User: A tryptophan sits on a strand of my target, an ester cyclase from Halobacteria, near a run of isoleucines and valines. I want to know how mutations affect a two-helix minibinder against it.

The target is: MQASVVGTNVTEEREPMAATEETNKQLVRRSNDEIWGDGNLDIIEGYVADDYVEHNAASPQTIHGPEGYKENVQIVRSAFPDLEVTTEDVIAEDDKVVTRYTLRGTHEGELMGIEPTGKTIEVQGISIGRFEDETVVEGWSVIDMMSMMQQLGIVETPG

The starting binder is: MSEEERRAIRRILRYYDRMFREAEESLGGDLPEAFLATARQMFDHAKEELERADREEEERRRQ

The two are predicted to dock like this:
Amino acid sequence: MQASVVGTNVTEEREPMAATEETNKQLVRRSNDEIWGDGNLDIIEGYVADDYVEHNAASPQTIHGPEGYKENVQIVRSAFPDLEVTTEDVIAEDDKVVTRYTLRGTHEGELMGIEPTGKTIEVQGISIGRFEDETVVEGWSVIDMMSMMQQLGIVETPG
Amino acid sequence: MSEEERRAIRRILRYYDRMFREAEESLGGDLPEAFLATARQMFDHAKEELERADREEEERRRQ
């Protein structure tokens, strides 16, 4: 495609926000299903931007690029080898997708210095992805950490 | 509950606050009800644990 086809690019931009938003939502669903749910790490390079950053308020360091994304997936799936991610709601606005999801799994590997408990978890979470050209370039994610810790038996359940 | 654990819960609450503000900004307004319900649940779980820990510490100090 040559730059000389400027007119066709303008036509595509008249619908792009709605069509782009739908595409971005589909990419999020695919990543939850195939990367997080199935452990298919091969598609990360095509999904995650080289300059990707993911913000984590619990750590002074941010996750960077496809390698950082892959490493995080591997850590979580190592702790929960049967991890399942259910996409509950997906909303797109402009270049961002906000997702509500449920994580399920059995704690069978080390997690944050905690030896496997053998207990199952079911916790809700929220994520935000910012997209450029069908690639995620910036992310945020959080789960119900206290509920997870209670389900693992590490923190006392409220009476 | 130790002071370190209470500080960790307060850190979680601040992280939740930043995350849901970012989500609202990303959508250009209030989150839909399903997202607000999830947010309330997450905040409530952490706040209840922190409040229980504070009551236990206050009771211990009075004895």

Advisor: That tryptophan is the target's Trp140. Every structure and binding outcome here is predicted by computation, and none is measured. Each mutant is compared with the working design, initially your starting binder, and its mutations carry forward only if it does better.

User: Is binding diminished in the Leu27Val/Leu31Val mutant?

Advisor: Yes, predicted binding is greatly diminished. At the end of helix 1, Val27 keeps leucine's contacts with the target's Ile91 and Val98 and adds Glu93. Loop position 31 makes no steady contact either way. The binder's Ser26 loses its hydrogen bond to the target's Lys96, but these changes hardly explain so large a drop.

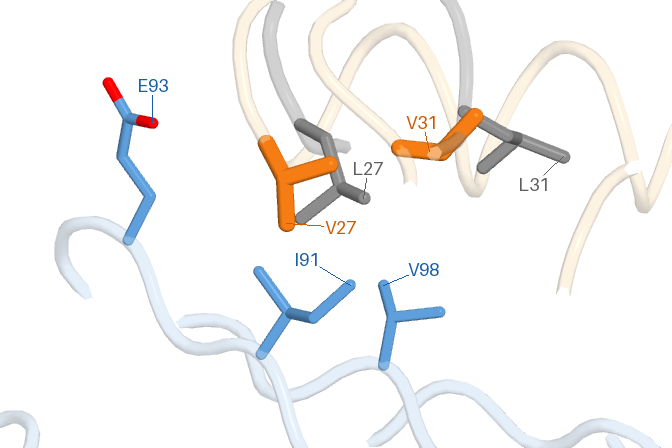
Leu27Val/Leu31Val near the target's Ile91, Glu93 and Val98, with old side chains gray, new ones orange and target residues blue. Dashes in these pictures mark polar contacts in a single prediction; only those that persist from model to model count as bonds in the text.

User: Is Glu22Ser/Ala23Ser, in helix 1, going to bind worse?

Advisor: Yes, far worse in the prediction, with no reliable placement on the target. Glu22 forms a salt bridge with the target's Lys96 and rests on Ile128 and Trp140, while Ala23 touches Ile128. Small polar serines probably cover that greasy surface poorly.

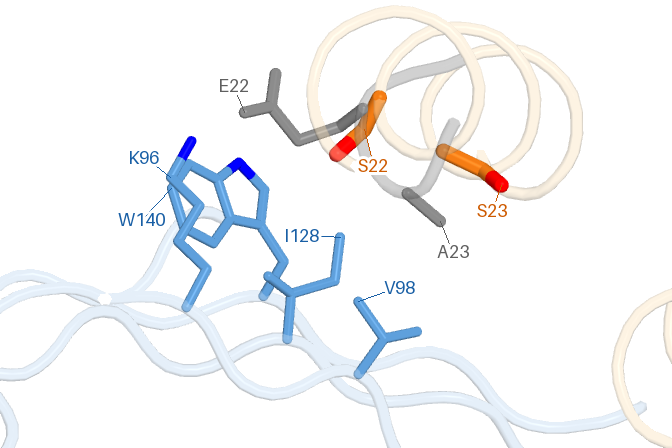
Glu22Ser/Ala23Ser beside the target's Lys96, Ile128 and Trp140.

User: How would Glu49Arg/Arg52Tyr, in helix 2, change engagement?

Advisor: It sharply weakens predicted engagement. Arg49 retains contact with the target's Met146, trades Val155 for Pro158 and hydrogen-bonds to the Glu156 backbone. Neutral Tyr52, however, gives up arginine's salt bridge to Glu156 and finds no lasting partner. Hydrogen bonds from the binder's Tyr16 and Ser26 also go, suggesting a wider disturbance.

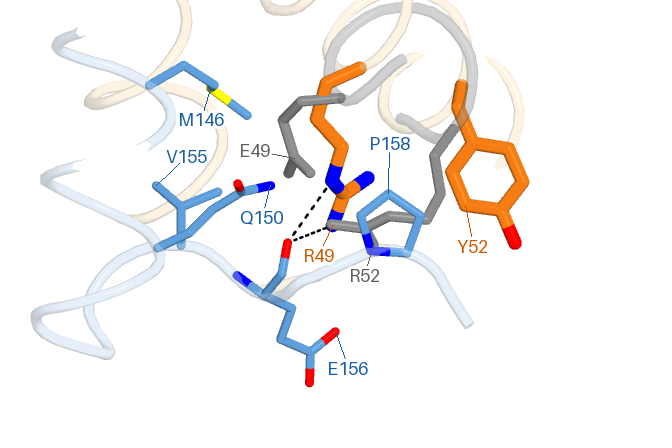
Glu49Arg/Arg52Tyr with the target's Met146, Val155, Glu156 and Pro158.

User: Does Tyr16Phe/Pro32Ala diminish binding?

Advisor: Yes, severely, according to the model, which finds no convincing complex. Tyr16, in helix 1, lies on the target's Val142 and hydrogen-bonds to the backbone of Ile143 and Met145. Phenylalanine lacks the hydroxyl for that. Pro32 touches the target's Ile91 and may stiffen the binder's loop, so either mutation could be responsible.

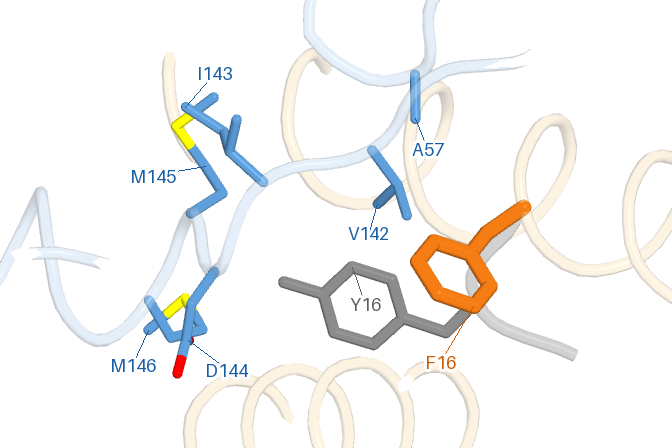
Tyr16Phe beside the target's Val142, Ile143 and Met145.

User: Will Tyr15Phe/Met42Leu/Glu49Ile/Arg52Leu bind worse?

Advisor: Yes, it is predicted to bind far worse, and in a different pose. Position 15 leaves the target's Asn56, Ala57 and Val142 for Gln124 through Ile126. Position 42 moves from the target's Val142 through Asp144 toward Ile126, Ile128 and Trp140, and positions 49 and 52 abandon the Glu156 region for Glu93. Removing polar groups may take away what fixes the orientation.

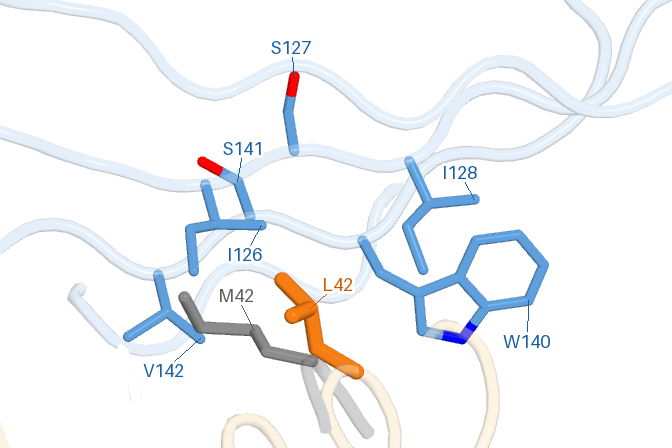
Met42Leu with the target's Ile126, Ile128, Trp140 and Val142.

User: What does Met19Ala/Arg52Phe do to engagement?

Advisor: Predicted engagement falls steeply, and no dependable pose emerges. Met19, in helix 1, spreads across the target's Ile126, Ile128, Trp140 and Val142. Alanine alone cannot cover that patch, and Phe52 cannot form arginine's salt bridge with the target's Glu156. Their separate effects are unknown.

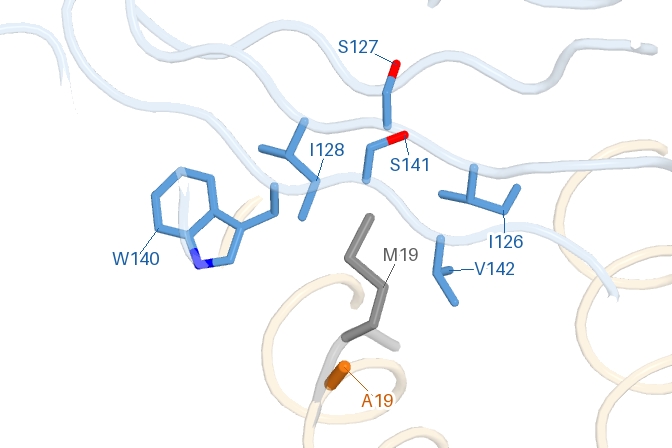
Met19Ala facing the target's Ile126, Ile128, Trp140 and Val142.

User: Is binding diminished with Ser26Asp/Thr38Ile?

Advisor: Yes, the computed loss is large, leaving the binder's position uncertain. Ser26 hydrogen-bonds to the target's Lys96. Thr38, in helix 2, touches the target's Arg100 and Ile126 and hydrogen-bonds to Gln124, a bond isoleucine cannot make. Aspartate might seem suited to a lysine, but it favors helices poorly.

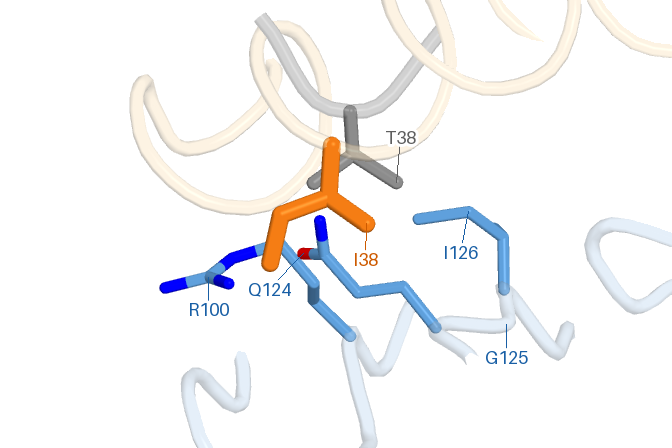
Thr38Ile near the target's Arg100, Gln124 and Ile126.

User: Is Tyr16Ala/Glu22Met going to bind worse?

Advisor: Yes, much worse, with no trustworthy pose predicted. Ala16 lacks both the ring that meets the target's Val142 and the hydroxyl that reaches its backbone. Met22 could plausibly lie against the target's Ile128 and Trp140, but forfeits the salt bridge to Lys96.

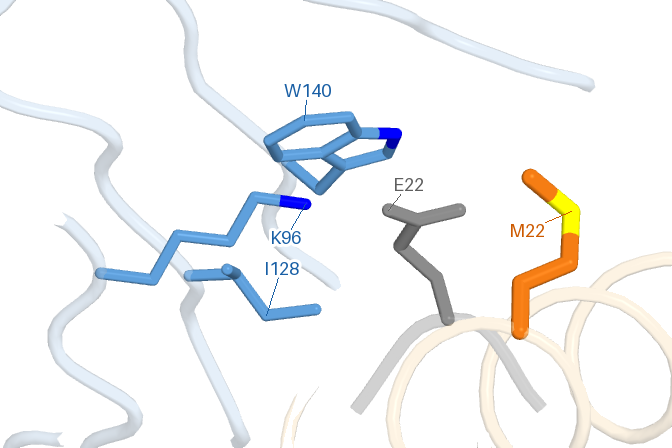
Glu22Met beside the target's Lys96, Ile128 and Trp140.

User: How would Tyr15Met/Tyr16Asp change engagement?

Advisor: It greatly weakens modelled engagement, and the binder has no clear seat. Tyr15 normally rests on the target's Asn56, Ala57 and Val142. This mutant removes both neighboring rings from helix 1 and puts a short, charged aspartate where Tyr16 meets the target's Val142, probably a poor match.

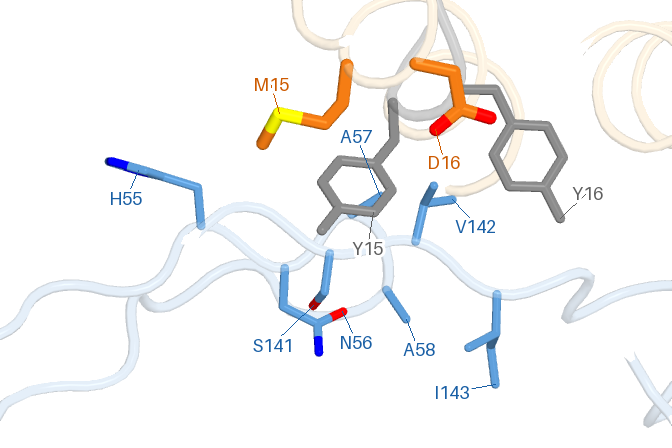
Tyr15Met/Tyr16Asp near the target's Asn56, Ala57, Val142 and Ile143.

User: Does Ile9Ala/Tyr16Leu/Glu48Ile/Arg52His diminish binding?

Advisor: Yes, predicted binding drops heavily, without a credible pose. Ala9 shortens a side chain that touches the target's Met146, Leu16 cannot make tyrosine's hydrogen bonds, and His52 is a short, mostly neutral substitute for the arginine at the target's Glu156. Glu48 only grazes the target's Pro158. Every Tyr16 replacement so far fares badly, though always alongside other mutations.

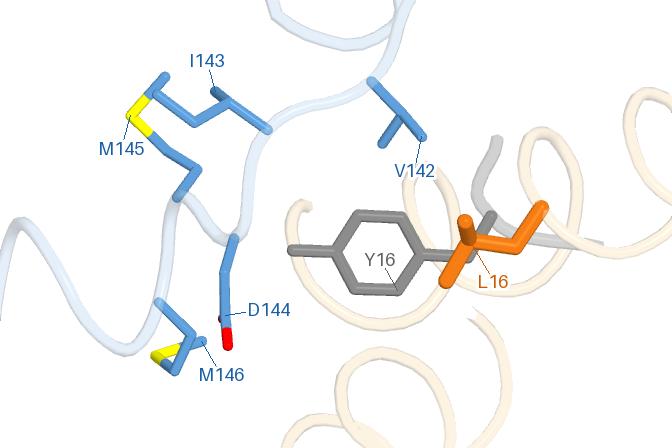
Tyr16Leu with the target's Val142, Ile143 and Met145.

User: Will Ile9Leu/Glu22Val/Phe35Met/Glu48Asp bind worse?

Advisor: Yes, far worse by prediction, and its placement is unresolved. Phe35, in helix 2, spans the target's strands around Ile91, Val98, Arg100 and Ile126, and flexible methionine may replace that flat ring badly. Val22 also removes the charge paired with the target's Lys96. The mutations at 9 and 48 look milder, but none is isolated.

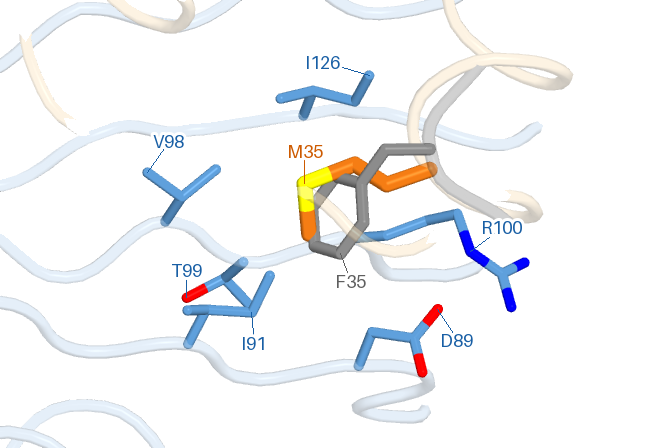
Phe35Met over the target's Ile91, Val98, Arg100 and Ile126.

User: How would Met19Ala/Phe35Tyr change engagement?

Advisor: It strengthens predicted engagement, and this mutant becomes the working design. The pose shifts. Ala19 touches only the target's Val142, while Tyr35 leaves Ile91 and Val98 for Ile126, Ser127, Ile128, Trp140 and Val142, largely Met19's former patch. The binder's Glu22 loses its salt bridge, and its Glu5 reaches the target's Val155 and Glu156.

Met19Ala fares badly alongside Arg52Phe, so context matters. Here the small alanine plausibly makes room for a ring from the other helix.

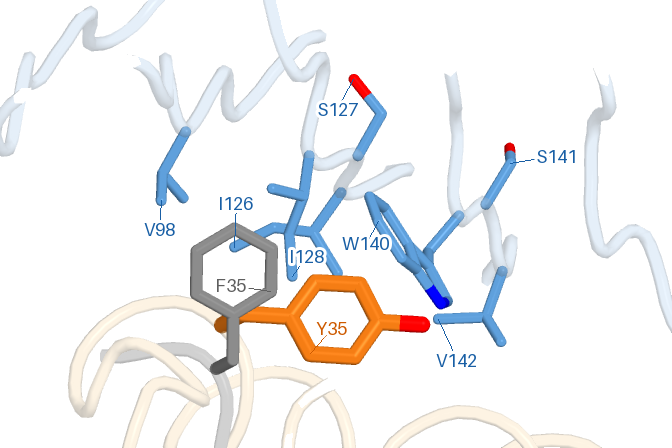
Phe35Tyr with the target's Ile126, Ile128, Trp140 and Val142.

User: On that design, is binding diminished by Leu27Lys/Ala34Glu?

Advisor: Yes, predicted binding is diminished. Leu27 now lies against the target's Lys96 and Trp140, whereas Lys27 merely brushes Glu138. In helix 2, Glu34 contacts the target's Ile91 more fully than alanine does, but approaches the negative Glu93. Lost hydrophobic cover and charge repulsion may outweigh the new contacts that the binder's Gly28 and Leu31 make with the target's Lys96.

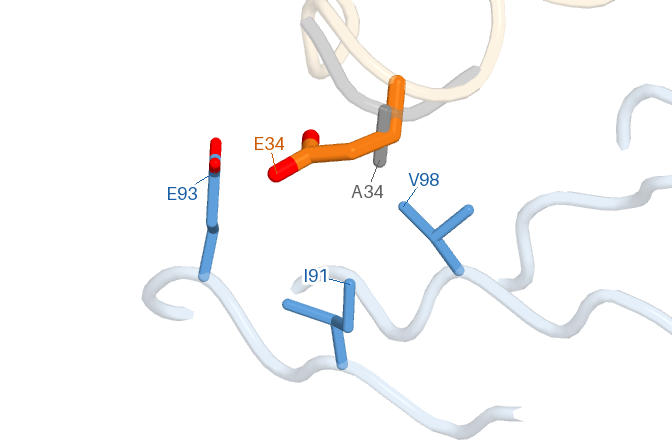
Ala34Glu near the target's Ile91, Glu93 and Val98.

User: Is Arg18Ile/Ala19Phe going to bind worse?

Advisor: Yes, far worse, and the prediction settles on no firm pose. Arg18 touches the target's Ala57 and hydrogen-bonds to the Ser59 backbone, which an isoleucine side chain cannot do. Bulky Phe19 probably competes with the binder's own Tyr35 for space beside the target's Val142.

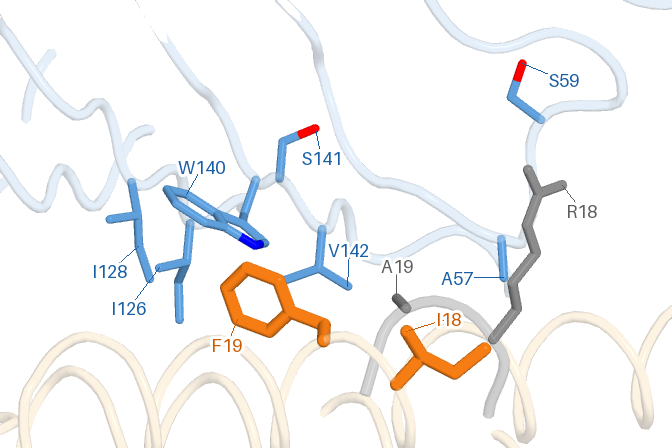
Arg18Ile/Ala19Phe with the target's Ala57, Ser59, Trp140 and Val142.

User: What does Ile12Phe/Ala19Gly/His45Phe/Ala46Gly do to engagement?

Advisor: It weakens computed engagement drastically, leaving no believable arrangement. Ile12, in helix 1, nestles among the target's Met145, Met146 and Met149, while His45 and Ala46 meet Met146 from helix 2. Phenylalanines may crowd this cluster, and the glycines remove methyl groups facing the target's Val142 and Met146 while probably loosening both helices.

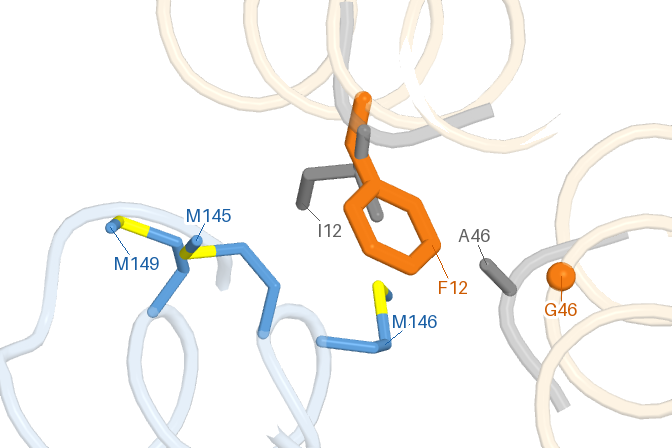
Ile12Phe/Ala46Gly around the target's Met145, Met146 and Met149.

User: Does Glu22Arg/Ser26Glu/Leu27Ile/Arg52Met diminish binding?

Advisor: Yes, the predicted decline is large, with no well-defined complex. In the working design, Glu22 barely reaches the target's His55 and Trp140, and Arg52 rests on Pro158. Ser26 hydrogen-bonds to the target's Trp140, and Leu27 leans on it. A longer, charged Glu26 and a differently branched Ile27 may spoil that fit, though the cause is not isolated.

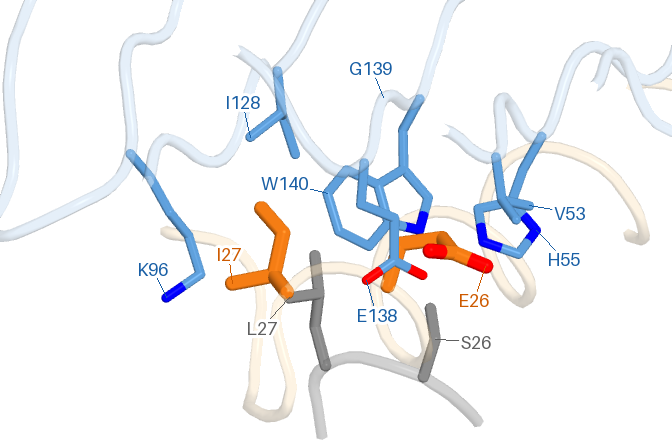
Ser26Glu/Leu27Ile near the target's Lys96, Glu138 and Trp140.

User: Will Glu5Gln/Ala8Ile/Glu22Arg/Glu49Val bind worse?

Advisor: No, it is predicted to bind better and becomes the working design. Early in helix 1, Gln5 keeps the hydrogen bond to the target's Glu156 backbone without glutamate's like charge. Ile8 meets the target's Ile154 and Val155, where alanine scarcely reaches. Arg22 lies against the target's His55 and hydrogen-bonds to the backbone of Asn56, Ser59 and Pro60. Val49 preserves contact with the target's Met146 and Pro158.

The gain belongs to the set. Since Glu22Arg also appears in the preceding mutant, it evidently guarantees nothing alone.

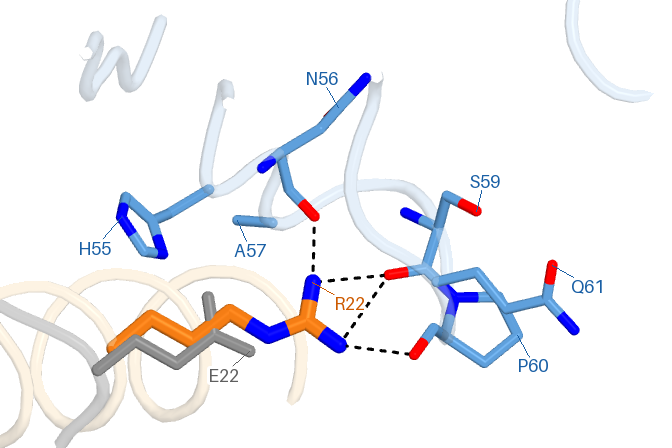
Glu22Arg beside the target's His55, Asn56, Ser59 and Pro60.

User: Which design is best overall?

Advisor: The one carrying Glu5Gln/Ala8Ile/Met19Ala/Glu22Arg/Phe35Tyr/Glu49Val. It is predicted to bind far better than the start, with a confidently modelled interface.

Its sequence is: MSEEQRRIIRRILRYYDRAFRRAEESLGGDLPEAYLATARQMFDHAKEVLERADREEEERRRQ

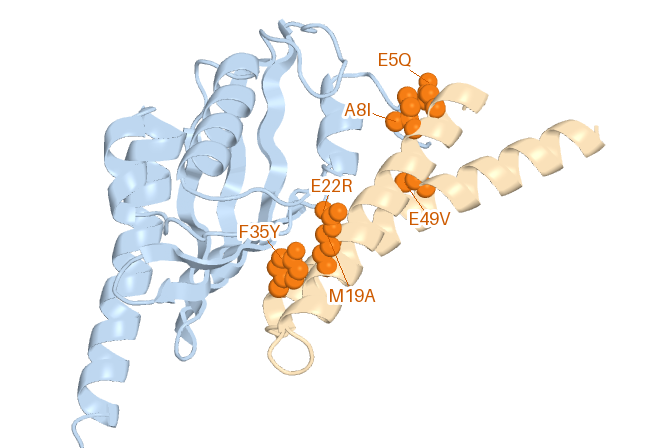
The whole final complex, with the target pale blue, the binder pale orange and side chains that differ from the start as orange spheres.

User: What does this target want from a binder?

Advisor: The predictions favor covering its hydrophobic patches and hydrogen-bonding to its backbone, though grouped mutations make each position's role an inference. On the target's Ile126, Ile128, Trp140 and Val142, they favor an aromatic ring at binder position 35, paired with a small alanine at 19. Binder Ser26 and Leu27 flank that tryptophan, and Met42 covers the target's Val142 through Asp144.

The target's methionines and its Ile154 through Pro158 stretch suit aliphatic side chains at binder positions 8, 9, 12, 46 and 49, with neutral glutamine at 5. Binder tyrosines at 15 and 16 combine packing with hydrogen bonds to the target's Ile143 through Met146, and arginines at 18 and 22 reach the backbone of its Asn56 through Pro60 loop.

The predictions argue against replacing the binder's Tyr16 or Arg52, crowding positions 12 and 19 with rings, putting glycine in the helices, or placing acidic side chains near the target's Glu93 and Glu156.